User: The target is UDP-N-acetylmuramoylalanyl-D-glutamyl-2,6-diaminopimelate–D-alanyl-D-alanine ligase from Gammaproteobacteria, possibly just one domain, and the binder is an antibody Fv.

Target sequence: MISVTLSKIADVLGAEHRGADLTLDTVITDTRKVTPGCLFVALKGERFDAHDFADKAKANGAGALLVSRPLDIDLPQVIVKDTRQAFGQLAAWVRMQVPARWWR

Starting VH and VL: VH: QVQLLQGGAGLLKPSETLSLTCAVYGGSVSDYPWSWIRQPPGKGLEWIGEIDYAEIPSYNPSLESRISISVDTSKNQVFLRVRFVTAADTAVYFCSGATYYDDEGFVMHIWGQGTMVTVSS VL: DIVMTQSPLSLPVTPGEPASISCRSSQSLLYKNGKSNLVWYLQKPGQAPHLLIYLASNRYSGVPGRFSGSGSGTDFTLKISRVEVEDVGVYYCMQSQRLPLTFGQGTKLEIK

The two are predicted to dock like this:
């Protein structure tokens, strides 16, 4: 598994980083799969928006957020225009570095 | 309102691939998370996996290496595939549509009629 | 995985009498604002399961008022204030706190 800093993730995505830096080894899109210290990526669909679940992600131990708007939550955040596009970009970058276990 | 109609082959030999469909009526397959649940004869319920509203699948670790769940928006259908079946995969398979209440509670409130799958020994 | 344990596994009742089903989780199901990610289903004979209770205590639309859910954290109870013949079937609790989703073993409610 690769360990990547939040600041490096922000650099890869060309995105604003708010808050502290930390090392992450897991990316999660579902609050029911959150592990301590993971990066929670808030994806949006037609009816549901995981930005509304960010408090649950924090309560379950997420270490940082990847979001399309700043949230009033006491966690470090990387802010992008489109979290689905950013998630795909990050996944592609990580796959070129290490095996795909990082997304589980 | 939303209704699910299940289809697919019900009798398999060991090592074959189980393929099941769940046709969605009265709604869009793209709007909701969809789950697959199975029940061996006379036994309890086991969650197999789901595909969420963002089309990200999640699988029960006990089956993860053998399964895939997908959607086809042109047919408005959800699919389940289980590779390398054995007699232990004999069960009734349900598809289910889900929703969130108050952005907090995940529930499976729409269920298909179930498809009996038998894997010969 | 979160293990869900139901008791009793078999529950014979006389119509008109109350019934109570216990469900325990191996981990807390507390979510936010005191809510718990616990769901109750009923599977009537020959049917798919159907939703009774969500978030431990909220009745789903169309569920009769004789059904009530209670509990928080790790200990939950489904109560039927007066059992009717159409209540026969297997009752399952399920946790939706973490993947994989897991069910209790089921409680078979029968008319005595």
């Amino acid at each position: 598994m690769i360990s990547v800093t939040l600041s490096k993730i922000a650099d890869v995505l060309g995105a604003e980083h708010r808050g502290a830096d930390l090392t992450l080894d897991t990316v999660i899109t579902d609050t029911r799969k959150v592990t301590p210290g993971c990066l929670f990526v808030a994806l949006k669909g037609e009816r549901f928006d995981a930005h509304d679940f960010a408090d649950k992600a924090k309560a379950n131990g997420a270490g940082a957020l990847l979001v399309s708007r700043p949230l009033d939550i006491d966690l470090p955040q990387v802010i992008v225009k489109d979290t689905r596009q950013a998630f795909g970009q990050l996944a592609a970058w990580v796959r070129m570095q290490v095996p795909a276990r990082w997304w589980r | 309102q939303v209704q699910l109609l299940q289809g697919g082959a019900g009798l398999l030999k060991p090592s074959e691939t189980l393929s099941l469909t769940c046709a969605v009526y009265g709604g869009s397959v793209s709007d909701y998370p969809w789950s697959w649940i199975r029940q061996p004869p006379g036994k309890g319920l086991e969650w197999i996996g789901e595909i969420d509203y963002a089309e990200i699948p999640s699988y029960n670790p006990s089956l993860e290496s053998r399964i895939s769940i997908s959607v086809d928006t042109s047919k408005n259908q959800v699919f389940l595939r289980v590779r390398f079946v054995t007699a232990a995969d004999t069960a009734v398979y349900f598809c289910s549509g889900a929703t969130y209440y108050d952005d907090e509670g995940f529930v499976m409130h729409i269920w298909g009629q179930g498809t009996m799958v038998t894997v010969s020994s | 995985d979160i293990v869900m344990t139901q008791s009793p596994l078999s529950l014979p009742v006389t119509p008109g009498e109350p019934a109570s089903i216990s469900c325990r989780s191996s981990q807390s199901l507390l979510y936010k604002n005191g809510k718990s990610n616990l769901v109750w289903y009923l599977q009537k004979p020959g049917q798919a399961p159907h939703l009774l209770i969500y978030l431990a205590s909220n009745r789903y639309s169309g569920v009769p008022g004789r059904f009530s859910g209670s509990g928080s954290g790790t200990d939950f109870t489904l109560k039927i204030s007066r059992v009717e013949v159409e209540d026969v079937g297997v009752y399952y609790c399920m946790q939706s706190q973490r993947l994989p989703l897991t069910f209790g073993q089921g409680t078979k409610l029968e008319i005595k």

Where is the site?

Model: It spans the target's loops around Arg32 and Arg47, plus helical residues including Phe53, Lys56 and Arg84. Numbering is sequential along each chain. All structures and binding effects here come from computation rather than measurement.

User: Does VH D31S, in CDR-H1, gain or lose affinity against the starting design?

Model: It gains predicted affinity and becomes the parent. Asp31 forms a salt bridge with the target's Arg47. Serine keeps the packing there and hydrogen-bonds to the target's Glu46, so dropping a negative charge near that glutamate may outweigh the lost bridge.

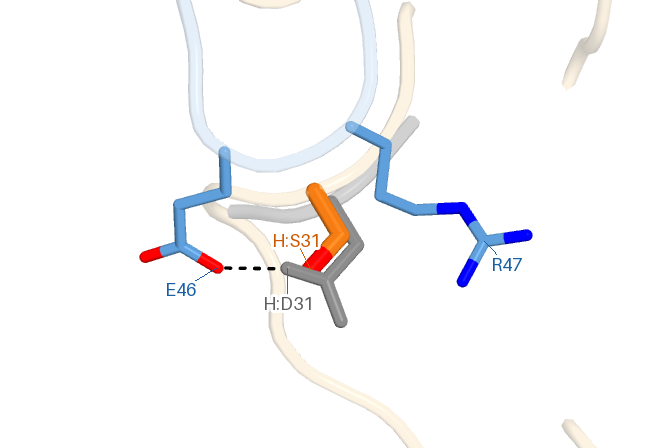
VH D31S beside the target's Glu46 and Arg47, with the old side chain gray, the new one orange and target residues blue. In every panel, a dashed line is a polar contact in that particular model; the description keeps to bonds found in a majority of the models.

User: What's the likely effect of VL S96F, in CDR-L3?

Model: Likely a large loss in binding. Ser96 only grazes the target's Arg32, and with phenylalanine no reliable pose emerges. The ring may crowd the loop, though the contacts don't establish that.

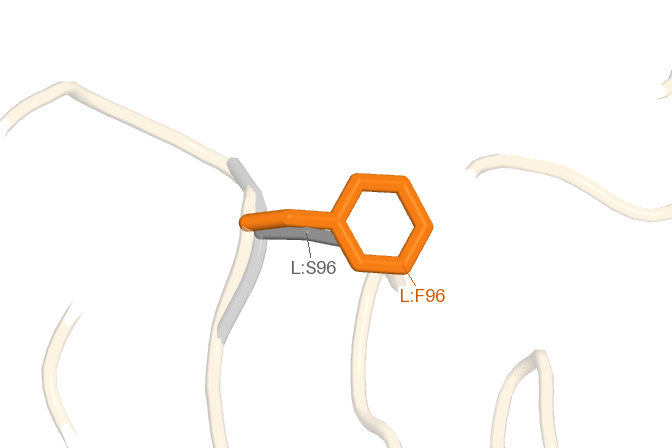
VL S96F laid onto the parent's pose, with no target residue close enough to draw.

User: With VL S96L and R98L together, does the design hold on as well?

Model: No, it is predicted to hold far less well, with no dependable pose. In the parent, VL Arg98 lies against the target's Lys33 and hydrogen-bonds to the Val34 backbone. Leucine's side chain cannot make that bond, but either mutation could be responsible.

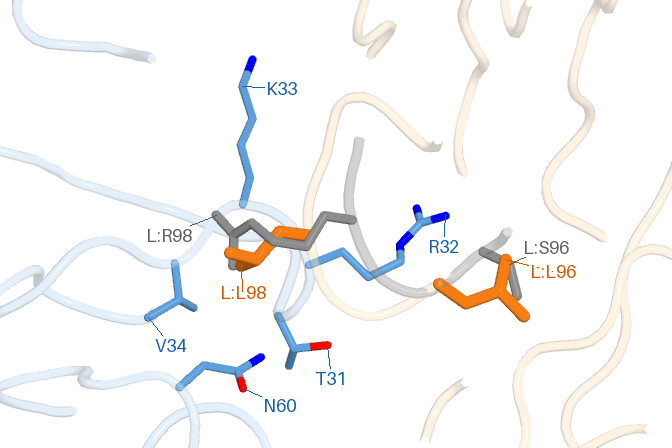
VL S96L and R98L near the target's Arg32, Lys33 and Val34.

User: If VL L101E were built, would it beat the parent?

Model: Probably not; it would fall far short. Leu101, in CDR-L3, just brushes the target's Arg32. Glutamate looks like a natural partner for arginine, yet the design has no convincing pose, and that faint contact doesn't explain why.

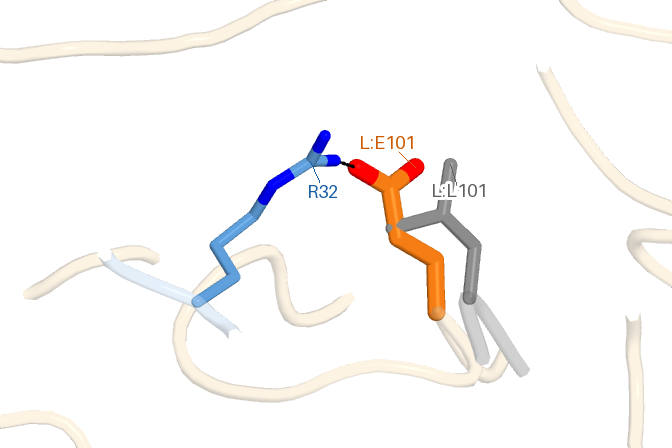
VL L101E near the target's Arg32.

User: Does VH S28K with Y53F gain or lose affinity?

Model: It gains in the prediction, and both mutations carry forward. In CDR-H2, Tyr53 hydrogen-bonds to the target's Leu43 backbone and packs against Gly45 and Phe48. Phenylalanine instead nestles among the target's Phe48, Ala50 and Phe53, a nonpolar patch that should suit a ring without a hydroxyl. VH position 28 skims the target's Glu46 before and after, while VH Ser30 gains a hydrogen bond to it. Neither mutation can take sole credit.

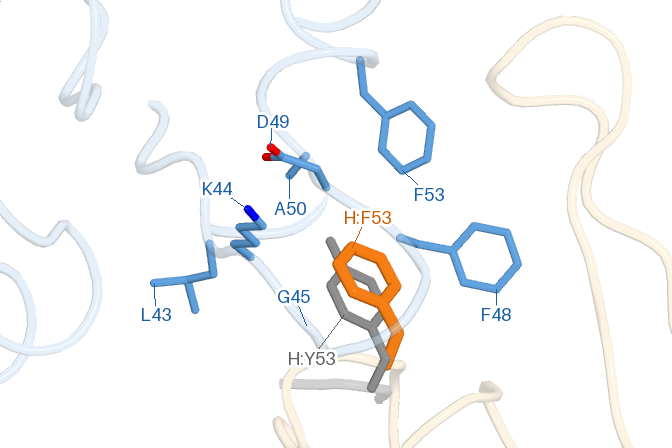
VH Y53F among the target's Leu43, Phe48, Ala50 and Phe53.

User: What would VL L99E likely do?

Model: Likely weaken binding sharply. Leu99 rests against the target's Arg32 and Lys33, with a backbone-to-backbone hydrogen bond to Arg32. Glutamate yields no trustworthy pose, suggesting that this spot favors nonpolar contact with those long side chains over charge pairing.

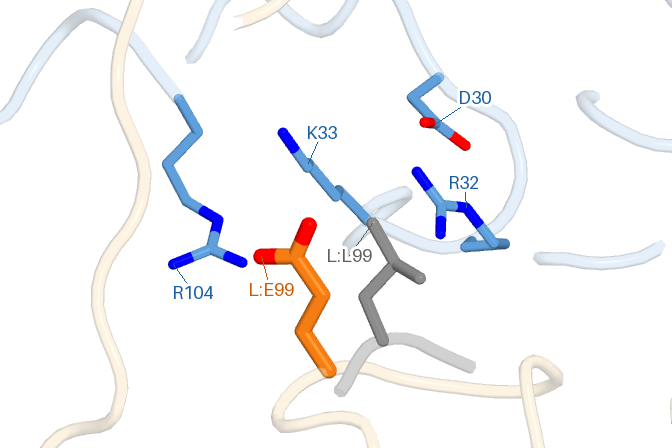
VL L99E near the target's Asp30, Arg32 and Lys33.

User: Does VL R98S keep the parent's grip?

Model: No, the modelled grip is far weaker, and the pose is uncertain. Serine is probably too short to replace arginine's contacts with the target's Lys33 and Val34 backbone. This time the loss traces to position 98 alone.

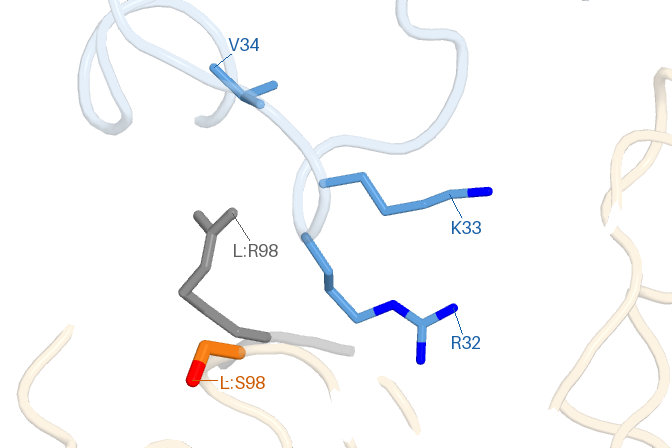
VL R98S beside the target's Arg32, Lys33 and Val34.

User: Would VH Y32D outdo the parent?

Model: Most likely, yes, and it becomes the new parent. Tyr32, in CDR-H1, packs against and hydrogen-bonds to the target's Arg47. Aspartate replaces this with a salt bridge, apparently a better match for that positive charge.

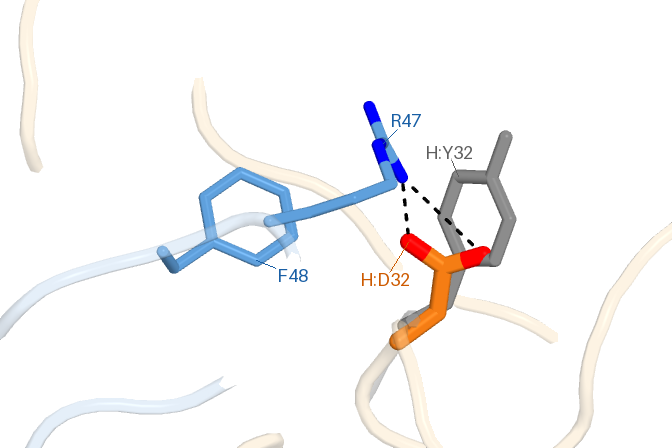
VH Y32D beside the target's Arg47 and Phe48.

User: Does VH D103N, in CDR-H3, raise or lower affinity?

Model: Neither; computed affinity is about the same, so the parent stays. Asp103 scarcely reaches the target's Phe53, while asparagine packs against it, to no evident benefit.

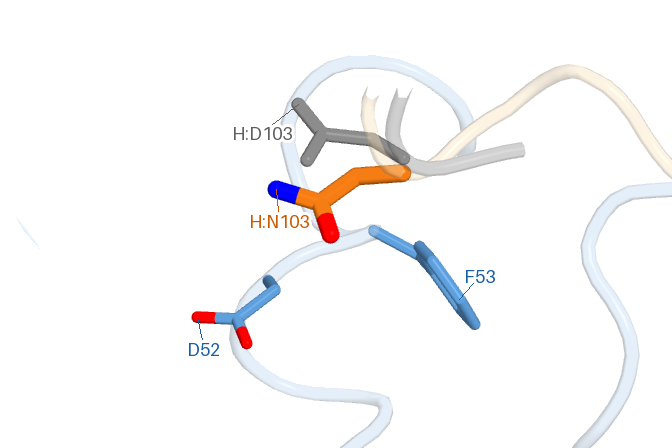
VH D103N near the target's Asp52 and Phe53.

User: What's the likely effect of VH E104D with F106I, both in CDR-H3?

Model: Likely a loss in binding. Glu104 packs against the target's Phe53 and Lys56 and forms a salt bridge with the lysine, while Phe106 leans on the target's Arg32. The smaller replacements hardly reach Lys56 and Arg32, respectively. This design can't tell us which matters more.

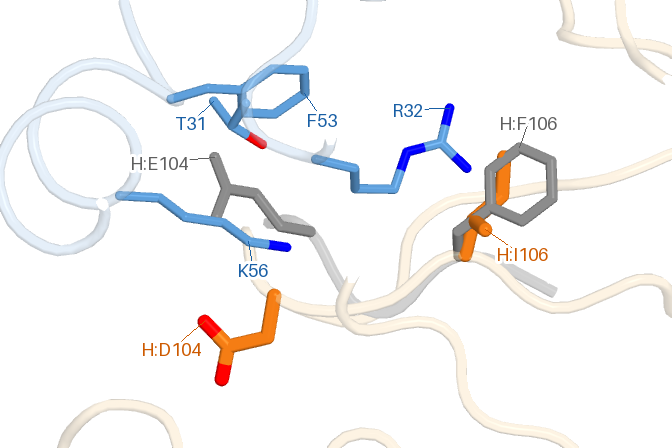
VH E104D and F106I near the target's Arg32, Phe53 and Lys56.

User: Does VH K28H with VL L99W hold on as well as before?

Model: No, far less well by prediction, and no credible pose appears. In the current parent, VH Lys28 forms a salt bridge with the target's Glu46, which a mostly neutral histidine would struggle to keep. Tryptophan may also be too bulky for VL Leu99's place against the target's Arg32 and Lys33. Either could be the cause.

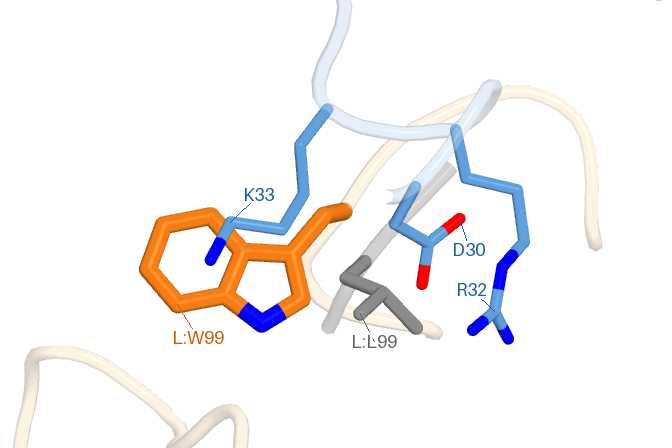
VL L99W near the target's Asp30, Arg32 and Lys33.

User: Would VH S31K with VL Q97D beat the parent?

Model: Probably not; they'd be about even, so neither mutation is kept. VH Lys31 retains serine's packing on the target's Arg47 and adds a salt bridge to Glu46. VL Gln97 grazes the target's Arg32 and Lys56, and aspartate only Arg32. The new bridge may add little, or the mutations may offset each other.

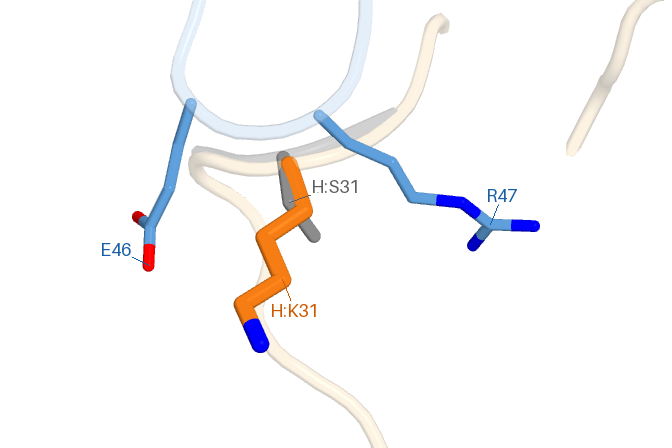
VH S31K beside the target's Glu46 and Arg47.

User: Does VH F53V with VL S96Q gain or lose affinity?

Model: It is expected to lose heavily, and has no reliable pose. Valine probably cannot span the target's Phe48, Ala50 and Phe53 as the ring does. But VL Ser96, at the fringe of the target's Arg32, is again enlarged, so the blame can't be assigned.

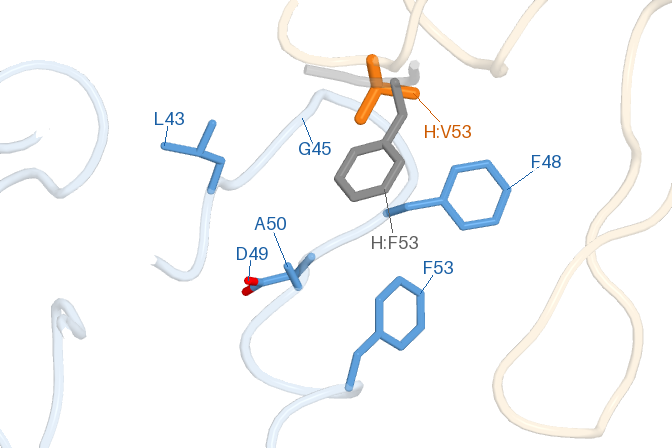
VH F53V laid onto the parent's pose, near the target's Phe48, Ala50 and Phe53.

User: What's the likely effect of VL L101E on the current parent?

Model: Likely a loss. Here glutamate does form a salt bridge with the target's Arg32, which leucine only brushes. Since it falls short on both parents, the cost may lie in burying a charge or losing leucine's support for the loop.

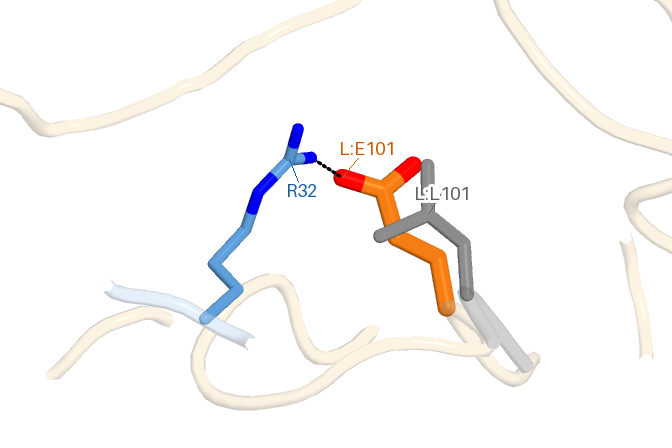
VL L101E with the target's Arg32.

User: Does VH A54Y, in CDR-H2, hold the target as well?

Model: No, its predicted hold is much weaker. Ala54 packs on the target's Leu43, and its backbone hydrogen-bonds to Arg84. Tyrosine packs more widely and bonds to the target's backbone from Leu43 to Gly45, but loses the Arg84 bond. Elsewhere, VH Ser58 gains a bond to the target's Lys33, while VH Ser30 loses its bond to Glu46 and VH Phe53 leaves Ala50. The large ring seems to push its neighbors out of position.

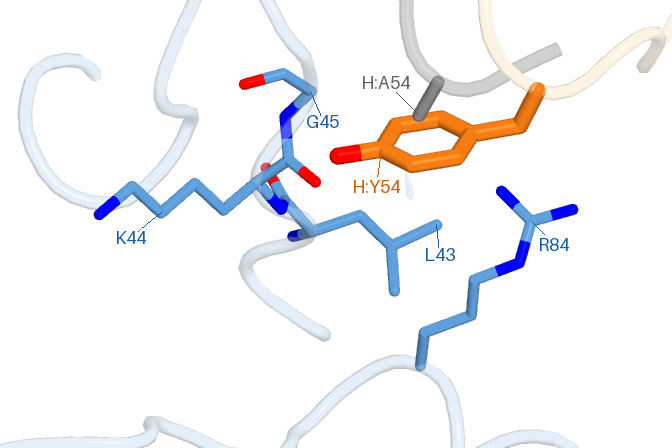
VH A54Y beside the target's Leu43, Lys44, Gly45 and Arg84.

User: If VH E104D were built alone, would it beat the parent?

Model: Probably not; they'd be level, and the parent stays. Aspartate keeps the packing on the target's Phe53 and the salt bridge with Lys56, and adds a hydrogen bond to Thr31. That points to F106I, alone or in combination, as the source of the earlier pair's loss.

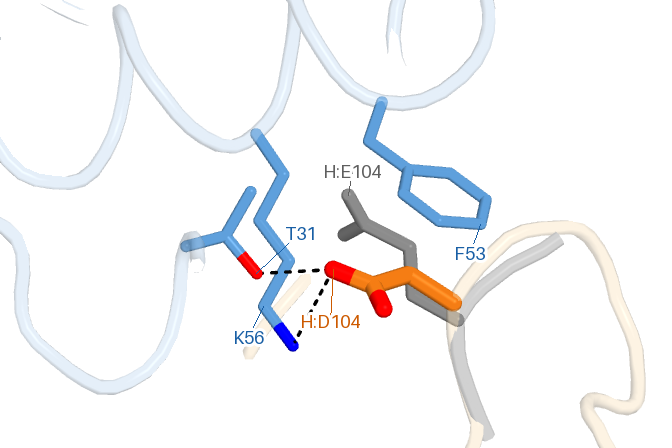
VH E104D near the target's Thr31, Phe53 and Lys56.

User: Does VL R98P gain or lose affinity?

Model: It loses a great deal of predicted affinity, leaving no dependable pose. Like leucine and serine, proline lacks arginine's long, hydrogen-bonding reach toward the target's Lys33 and Val34, and it may also distort the loop.

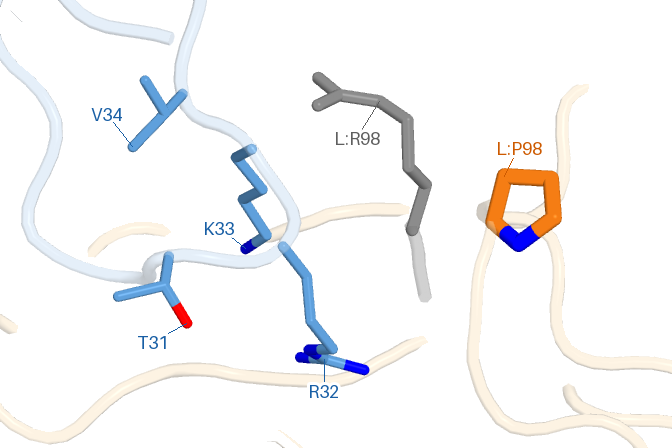
VL R98P near the target's Arg32, Lys33 and Val34.

User: Which design is best overall?

Model: The one carrying VH S28K, D31S, Y32D and Y53F, with VL unchanged. It is predicted to bind far better than the start, with moderate confidence in its interface.

Its sequences are: VH: QVQLLQGGAGLLKPSETLSLTCAVYGGKVSSDPWSWIRQPPGKGLEWIGEIDFAEIPSYNPSLESRISISVDTSKNQVFLRVRFVTAADTAVYFCSGATYYDDEGFVMHIWGQGTMVTVSS VL: DIVMTQSPLSLPVTPGEPASISCRSSQSLLYKNGKSNLVWYLQKPGQAPHLLIYLASNRYSGVPGRFSGSGSGTDFTLKISRVEVEDVGVYYCMQSQRLPLTFGQGTKLEIK

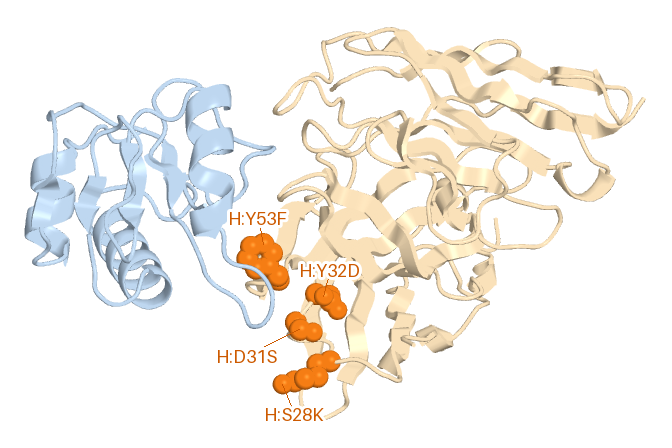
The final complex, with the target pale blue, the binder pale orange and side chains that differ from the start as orange spheres.

User: What does this target want from a binder?

Model: The predictions favor matching charges along its Glu46 and Arg47: an acid at VH 32 for the arginine, lysine at VH 28 and serine at VH 30 for the glutamate, and serine rather than aspartate at VH 31. They favor phenylalanine at VH 53 against the target's Phe48, Ala50 and Phe53, with VH Tyr100 alongside and a small residue at VH 54. Either acid at VH 104 suits the target's Lys56.

Along the target's Arg32 to Val34, they favor keeping VL Arg98 and Leu99, and probably the ring of VH Phe106, while VH Glu50 already pairs with Arg32. They disfavor glutamate at VL 99 or 101 and bulk at VH 54 or VL 96, even where a replacement offers new contacts.